The binder, an antibody Fv, covered a surface of helix, strand and loop on a DUF1659 domain-containing protein from Synergistales. All structures and binding effects described here were computed, and none was measured.

Target: MASYIPVQSRLNIRVQVGTDAEGKPVLANLNIRDIDPAATAEAIASVTQAIGSLLAYPVVDTYKIDTDELDTAA

Starting binder: VH: EVQLQQSGPELVKPGASVKMSCKASGYTSLFGDMHWVKQKPGQGLEWIGYIIPLVGYTKYNEKFKGKATLTSDKSSSTAYMELSSLTSEDSAVYYCARSARDDYWGQGTLVTVSA VL: DIVMTQSPATLSVTPGDRVSLSCRASQSVDVYLHWYRQKSHESPRLLIKYVKRLESGIPSRFSGSGSGSDFTLSINSVEPEDVGVYYCQNRYRAPYTFGSGTKLEIK

The two are predicted to dock like this:
């Protein structure tokens, strides 16, 4: 009866902030901490889209990063 | 520490609307969820919905769509709930709550709908 | 919607008793189950999140167990300050429904 018990979750949103001398994208990370571990992909997509609209930079991708504690039944 | 301060009690007539506020102090995260909960006198808790204040994303309990409207003001760290077309069934205490890393609840706003 | 069913509706006990409050979900909520206590004329207070993680400042006499759809809040030695109504809440998916509550009374 082992389970994963949520500890914390965050979003990492990568945006393109420029290009380097070789024409490669330069990326920046925006980290949003303490999000609901049970957040749906729909809610996260909405947040990502809204953030893209607020910034001057296009969003490249978004990751949900979860930290869980393994609880082993005794 | 974080505190959620809600607006004062409201006495309103049937058919009117009321807008209440929930202001967070000591809290700077713009991406957290603010939840709203209804409790009729002597009864249990009923989840209304949440808003993500920075982006205005809302999720509603279907039961409250058309009744409750959640908005926010990013610059003042304040979330709002408006209840429309009030009836006696809307008489309740309404709580705001933030539930991310820690649990914070406002003190509640009493709404009394009286003819 | 996930329906949360709590039993018993009222529990009258003597200080020092061990008590267990039941919460059942109509569908699995995995471990996304929280417990609250509401004292008279107060806001609810989170006691336990994710089935068994005690919130800061909550005495160790409180514990939680279960997973999926069947959950228990236990108080191993009830104290007079524990009176109030206890609610479980589904945090698995919206709507984040609450149980009907268990009122704990001291005799």
């Amino acid at each position: 009866m082992a389970s994963y018990i949520p500890v914390q979750s965050r979003l990492n949103i990568r945006v393109q902030v420029g290009t380097d001398a070789e024409g490669k994208p330069v990326l920046a990370n925006l980290n949003i901490r303490d999000i609901d571990p049970a957040a749906t992909a729909e809610a996260i997509a909405s947040v990502t889209q809204a953030i893209g609209s607020l910034l001057a930079y296009p969003v490249v991708d978004t990751y949900k990063i979860d930290t869980d504690e393994l609880d082993t039944a005794a | 520490e974080v505190q959620l301060q809600q607006s004062g009690p409201e006495l309103v007539k049937p058919g009117a609307s009321v807008k209440m506020s929930c202001k967070a102090s000591g809290y700077t995260s713009l991406f957290g969820d603010m939840h709203w909960v209804k409790q009729k006198p002597g009864q249990g808790l009923e989840w209304i919905g949440y808003i993500i204040p920075l982006v205005g994303y809302t999720k509603y309990n279907e039961k409250f769509k058309g009744k409750a409207t959640l908005t926010s003001d990013k610059s003042s760290s304040t979330a709002y709930m408006e209840l429309s077309s009030l009836t006696s069934e809307d008489s309740a205490v309404y709580y705001c709550a933030r539930s991310a890393r820690d649990d914070y609840w406002g003190q509640g706003t009493l709404v009394t709908v009286s003819a | 919607d996930i329906v949360m069913t709590q039993s018993p509706a009222t529990l009258s006990v003597t200080p020092g008793d061990r008590v267990s409050l039941s919460c059942r979900a109509s569908q699995s909520v995995d471990v996304y189950l929280h417990w609250y206590r509401q004292k008279s004329h107060e806001s609810p207070r989170l006691l336990i999140k994710y089935v068994k993680r005690l919130e800061s400042g909550i005495p160790s006499r409180f514990s939680g167990s279960g997973s999926g759809s069947d959950f228990t809040l236990s108080i191993n030695s009830v104290e007079p300050e524990d009176v109030g109504v206890y609610y479980c809440q589904n945090r698995y998916r919206a709507p984040y429904t609450f149980g009907s509550g268990t009122k704990l009374e001291i005799k």

Heavy and light chain residues carry the prefixes H: and L:, and unprefixed residues belong to the target. Numbering is sequential along each chain. Each candidate was built on, and compared with, the incumbent, the best design up to that point.

The first candidate made two edits to the starting binder: Y to F at position L:92 and Y to H at position L:96. The tyrosines had only grazed A38 and D36, respectively. The predicted outcome for binding was no appreciable change, and the incumbent stayed. L:F92 still brushed A38, L:H96 made no lasting contact, and H:R101 lost its salt bridge to D34. Neither tyrosine seemed essential.

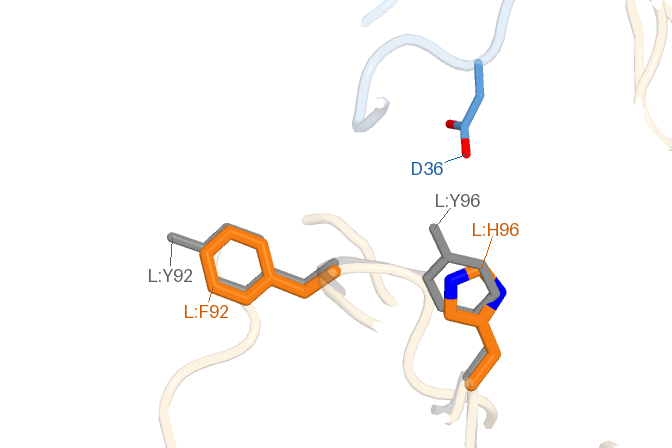
Y to F at L:92 and Y to H at L:96 near target D36, with old side chains gray, new ones orange and target residues blue. Throughout, dashed lines are the polar contacts of just the one model drawn; the discussion ignores those that don't recur across predictions.

Next came R to F at position L:53 and Y to P at position L:92. The arginine had hydrogen-bonded to the P6 backbone, lain against V7 and formed a salt bridge with E69; the tyrosine had skimmed A38. Once these were introduced, the Fv became a far weaker binder in the model. No reliable pose emerged. Phenylalanine cannot supply arginine's polar interactions, though proline may also have distorted its loop.

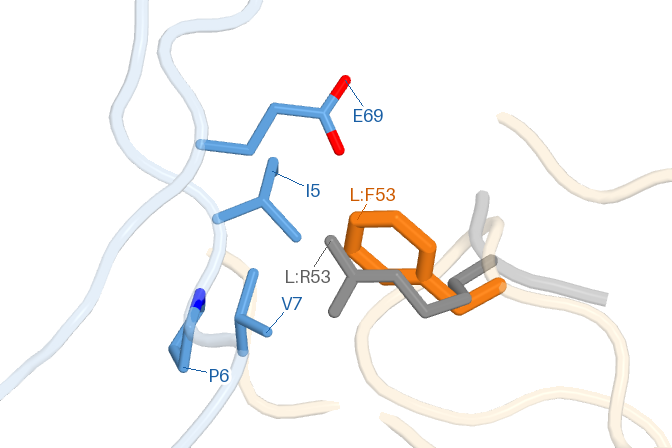
R to F at L:53, with target I5, P6, V7 and E69.

R to N at position H:101 was paired with R to I at position L:53. The first arginine had rested on D34 and paired with its charge, while the second had engaged P6, V7 and E69. These edits weakened predicted affinity. The binder could not be placed with confidence, perhaps because both edits removed a positive charge facing an acidic residue.

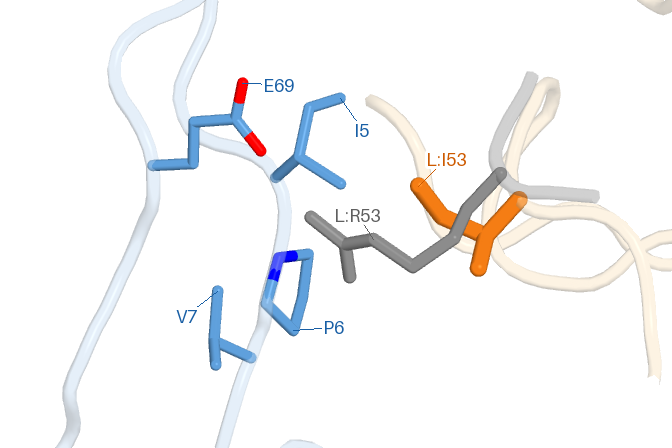
R to I at L:53, with target I5, P6, V7 and E69.

The following candidate combined F to I at position H:31, D to P at position H:33 and R to T at position H:101. The phenylalanine had packed against I32 and I51, the aspartate had sat near the like-charged D36, and the arginine had bridged to D34. For this variant, predicted binding improved, and it became the incumbent. H:I31 nestled among L11, I32, I35 and V47, while H:I52 met V47. H:T101 hydrogen-bonded to D34, and H:P33 had no regular partner. A better hydrophobic fit and relief of charge repulsion were both plausible causes, but the edits were not tested separately.

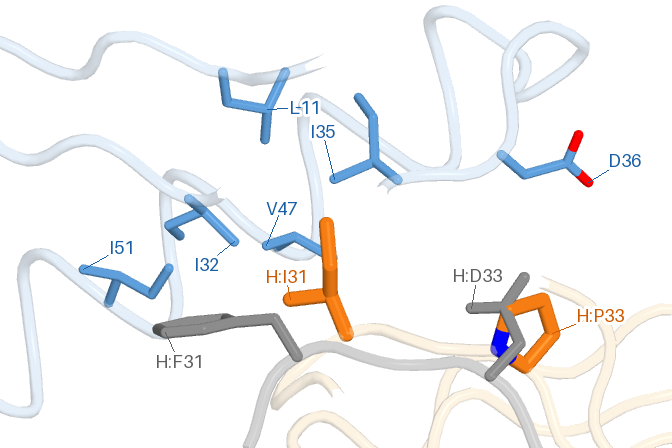
F to I at H:31 and D to P at H:33, with target L11, I32, I35, D36, V47 and I51.

Another candidate carried S to H at position H:29, L to R at position H:54 and Y to F at position L:32. The serine had grazed I32, R33 and D34, the leucine had brushed I51, and the tyrosine had packed on P6 and A38. With these in place, the binder was predicted to underperform the incumbent. The pose shifted, and neither new heavy chain residue held a contact. L:F32 kept the tyrosine's partners and added P37, but H:I31 lost I35 and V47. Arginine may have suited the hydrophobic neighborhood of I51 poorly.

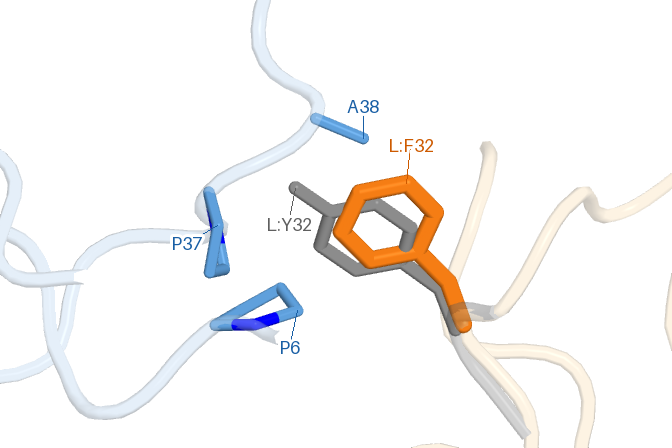
Y to F at L:32, with target P6, P37 and A38 and the old binder superimposed on the new pose.

Two edits followed: S to T at position H:29, which had lightly touched I32 through D34, and V to I at position L:29, which had no steady contact. The computed outcome for binding was a decline. Neither new residue engaged the target, and H:I31 lost I35. The added bulk may have nudged the loops, though the contacts explained little.

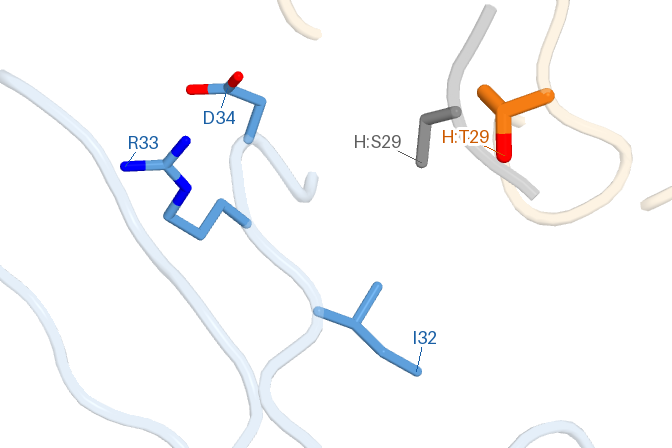
S to T at H:29, with target I32, R33 and D34.

V to A at position L:31 was then tried with Y to H at position L:96. The valine had leaned on I5, and the tyrosine now had no stable partner. Once these were introduced, the Fv was modelled as neither a tighter nor a weaker binder, and the incumbent stayed. L:A31 still reached I5, suggesting that a methyl group sufficed. Added contacts elsewhere, including a salt bridge from L:K52 to E69, brought no clear benefit.

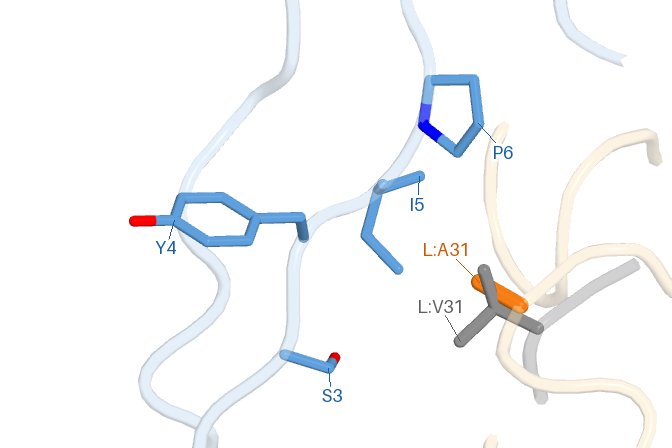
V to A at L:31, with target S3, Y4, I5 and P6.

The next edits were T to G at position H:101 and Y to N at position L:32. The threonine had hydrogen-bonded to D34, and the tyrosine had covered P6 and A38. The pair greatly weakened predicted affinity. No dependable pose was found. Asparagine offers little surface for packing against proline, and glycine has no hydroxyl and can loosen a loop, so either could have been responsible.

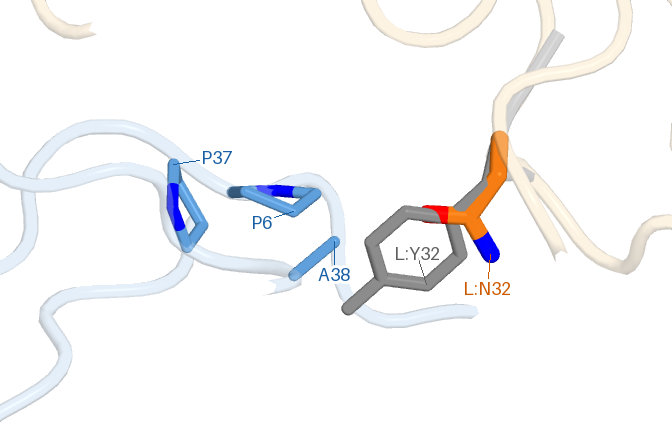
Y to N at L:32, with target P6, P37 and A38.

Y to N at position L:50 was combined with R to I at position L:53. The tyrosine had lain against P6 and P37; the arginine had contacted I5, V7, the P6 backbone and E69. For this variant, predicted binding deteriorated sharply. The pose was uncertain. Every replacement of L:R53 had now accompanied a decline, which suggested that it was an anchor, although it was never edited alone.

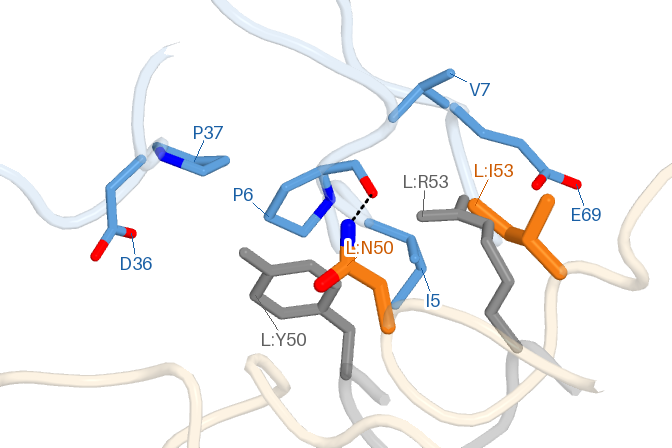
Y to N at L:50 and R to I at L:53, with target I5, P6, V7, D36, P37 and E69.

A further candidate had V to T at position L:31 and Y to D at position L:50, residues that had touched I5 and the P6/P37 pair, respectively. With these in place, the binder fell behind the incumbent in the prediction. It adopted a different pose, with L:D50 forming a salt bridge to R33 and L:T31 off the target. The new charge pair apparently did not make up for the lost nonpolar packing.

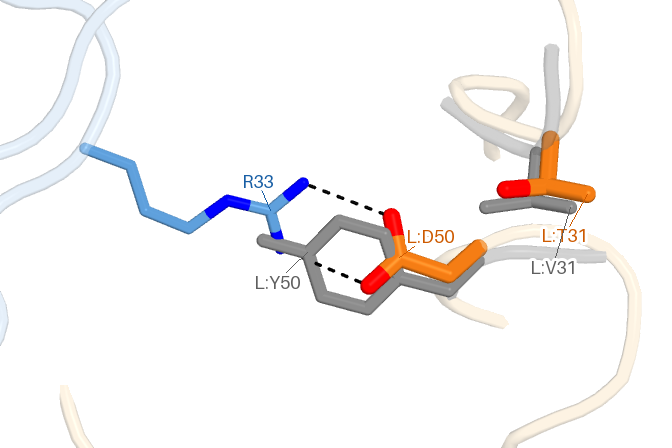
Y to D at L:50 and V to T at L:31, with target R33 and the old binder superimposed on the new pose.

Three edits came together next: Y to W at position H:50, Y to F at position L:32 and R to H at position L:91. The original residues had, in order, skimmed A43, packed on P6 and A38, and formed a salt bridge with D36. The predicted outcome for binding was a steep decline. The model settled on no trustworthy pose. Histidine, shorter and mostly neutral, would replace that salt bridge poorly, but tryptophan's bulk or the lost tyrosine hydroxyl could also have mattered.

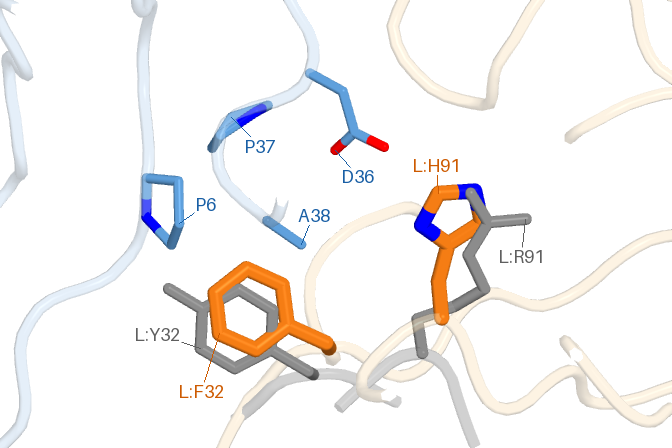
Y to F at L:32 and R to H at L:91, with target P6, D36, P37 and A38.

S to R at position H:29 and L to W at position H:54 were joined by K to R at position L:52. The serine and leucine had made only glancing contacts, around R33 and at I51, while the lysine had paired with D71. Once these were introduced, the Fv became a weaker binder by prediction. L:R52 bridged both E69 and D71, H:W54 met I32, and H:R29 found no partner. However, the pose shifted and H:I31 lost I32, I35 and V47, so the larger heavy chain residues may have pried it away.

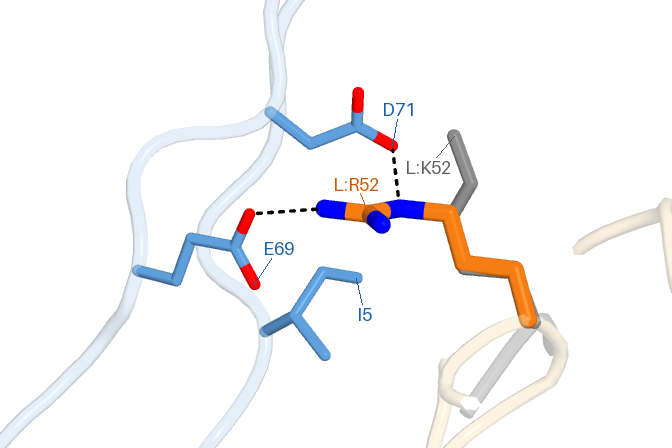
K to R at L:52, with target I5, E69 and D71.

T to S at position H:101 was tested with V to A at position L:31. The threonine had hydrogen-bonded to D34, and the valine had touched I5. These edits left computed affinity about as it was, and they were not kept. H:S101 rested on D34 without the hydrogen bond, L:A31 retained I5, and L:K52 gained a salt bridge to E69. Both positions seemed to tolerate a little trimming.

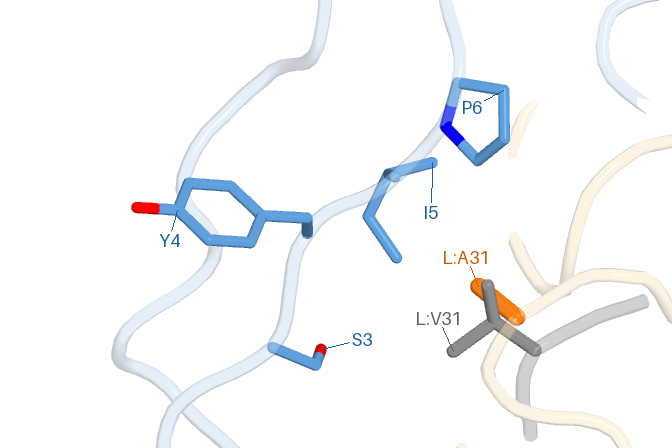
V to A at L:31, with target S3, Y4, I5 and P6.

Then came S to A at position H:99, which had grazed D36, and K to E at position L:52, which had formed a salt bridge with D71. For this variant, modelled binding deteriorated greatly. No credible pose remained. Placing a negative charge beside E69 and D71 was the likelier cause, though the serine's loss was not isolated.

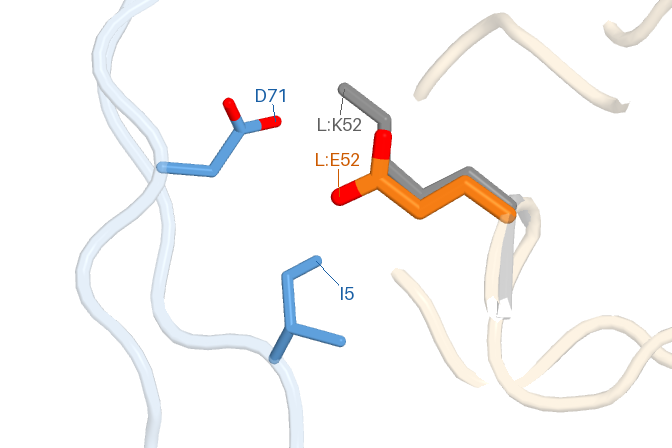
K to E at L:52, with target I5 and D71.

V to S at position H:55 was paired with V to A at position L:31. The heavy chain valine had packed on V47 and A50, the light chain valine on I5. With these in place, the binder was predicted to outperform the incumbent, and replaced it. H:S55 hydrogen-bonded to S46, H:I52 met A43, and H:L54 settled against A50 and I51, while L:A31 kept I5. Since the alanine had appeared in two neutral candidates, the serine was the more probable contributor, perhaps letting its loop sit closer to the helix.

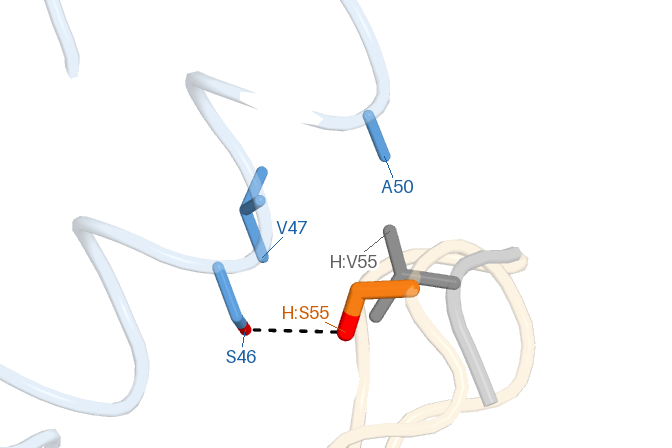
V to S at H:55, with target S46, V47 and A50.

G to N at position H:32 and P to I at position H:53 replaced residues that had no steady target contact. The predicted outcome for binding was an improvement, and this candidate became the incumbent. H:N32 hydrogen-bonded to the backbone of D34 and D36, while H:I53 stayed off the target. H:T28 also reached D34, H:S99 hydrogen-bonded to D36, and H:I31 traded I32 for I35. The asparagine's amide probably helped secure the target loop, although removing the proline may have helped indirectly.

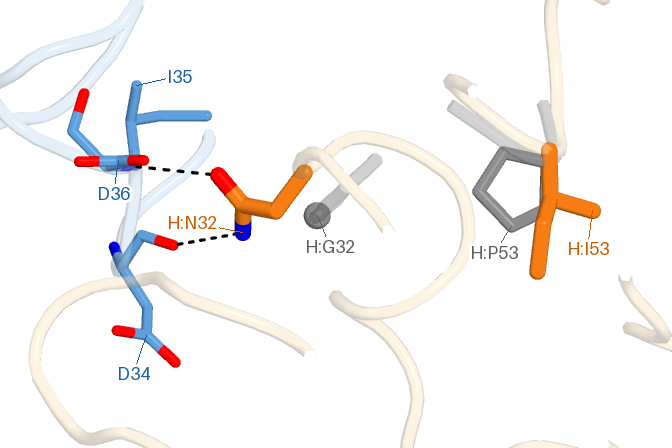
G to N at H:32 and P to I at H:53, with target D34, I35 and D36.

That candidate was the best overall, with a confidently modelled interface and predicted binding far better than at the start. It carried H:I31, H:N32, H:P33, H:I53, H:S55, H:T101 and L:A31.

Final binder: VH: EVQLQQSGPELVKPGASVKMSCKASGYTSLINPMHWVKQKPGQGLEWIGYIIILSGYTKYNEKFKGKATLTSDKSSSTAYMELSSLTSEDSAVYYCARSATDDYWGQGTLVTVSA VL: DIVMTQSPATLSVTPGDRVSLSCRASQSVDAYLHWYRQKSHESPRLLIKYVKRLESGIPSRFSGSGSGSDFTLSINSVEPEDVGVYYCQNRYRAPYTFGSGTKLEIK

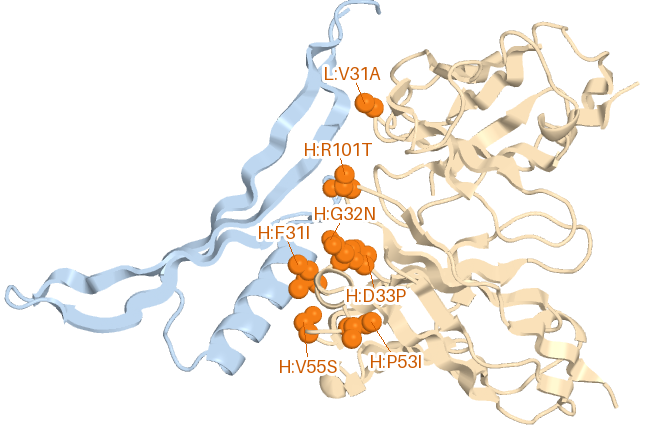
The final complex, with the target pale blue, the binder pale orange and side chains that differ from the start as orange spheres.

The predictions favored meeting the acidic D34 to D36 loop with neutral hydrogen-bonding side chains at H:32, H:99 and H:101, plus arginine at L:91. They favored a branched hydrophobic residue at H:31 against I35 and V47, and, along the helix, leucine at H:54 on A50 and a small hydroxyl at H:55 facing S46. H:Y57 remained against E42, A43 and S46 and was never varied. On the light chain, the preferred designs kept tyrosines at L:32 and L:50 over P6, P37 and A38, positive charges at L:52 and L:53 toward E69 and D71, and a small nonpolar residue at L:31 on I5.

The predictions argued against acidic residues near D36, E69 or D71, small polar replacements for those two tyrosines, loss of the light chain's interface arginines, and extra bulk at H:29 or H:54. Because every candidate combined edits, each preference at a single position remained an inference.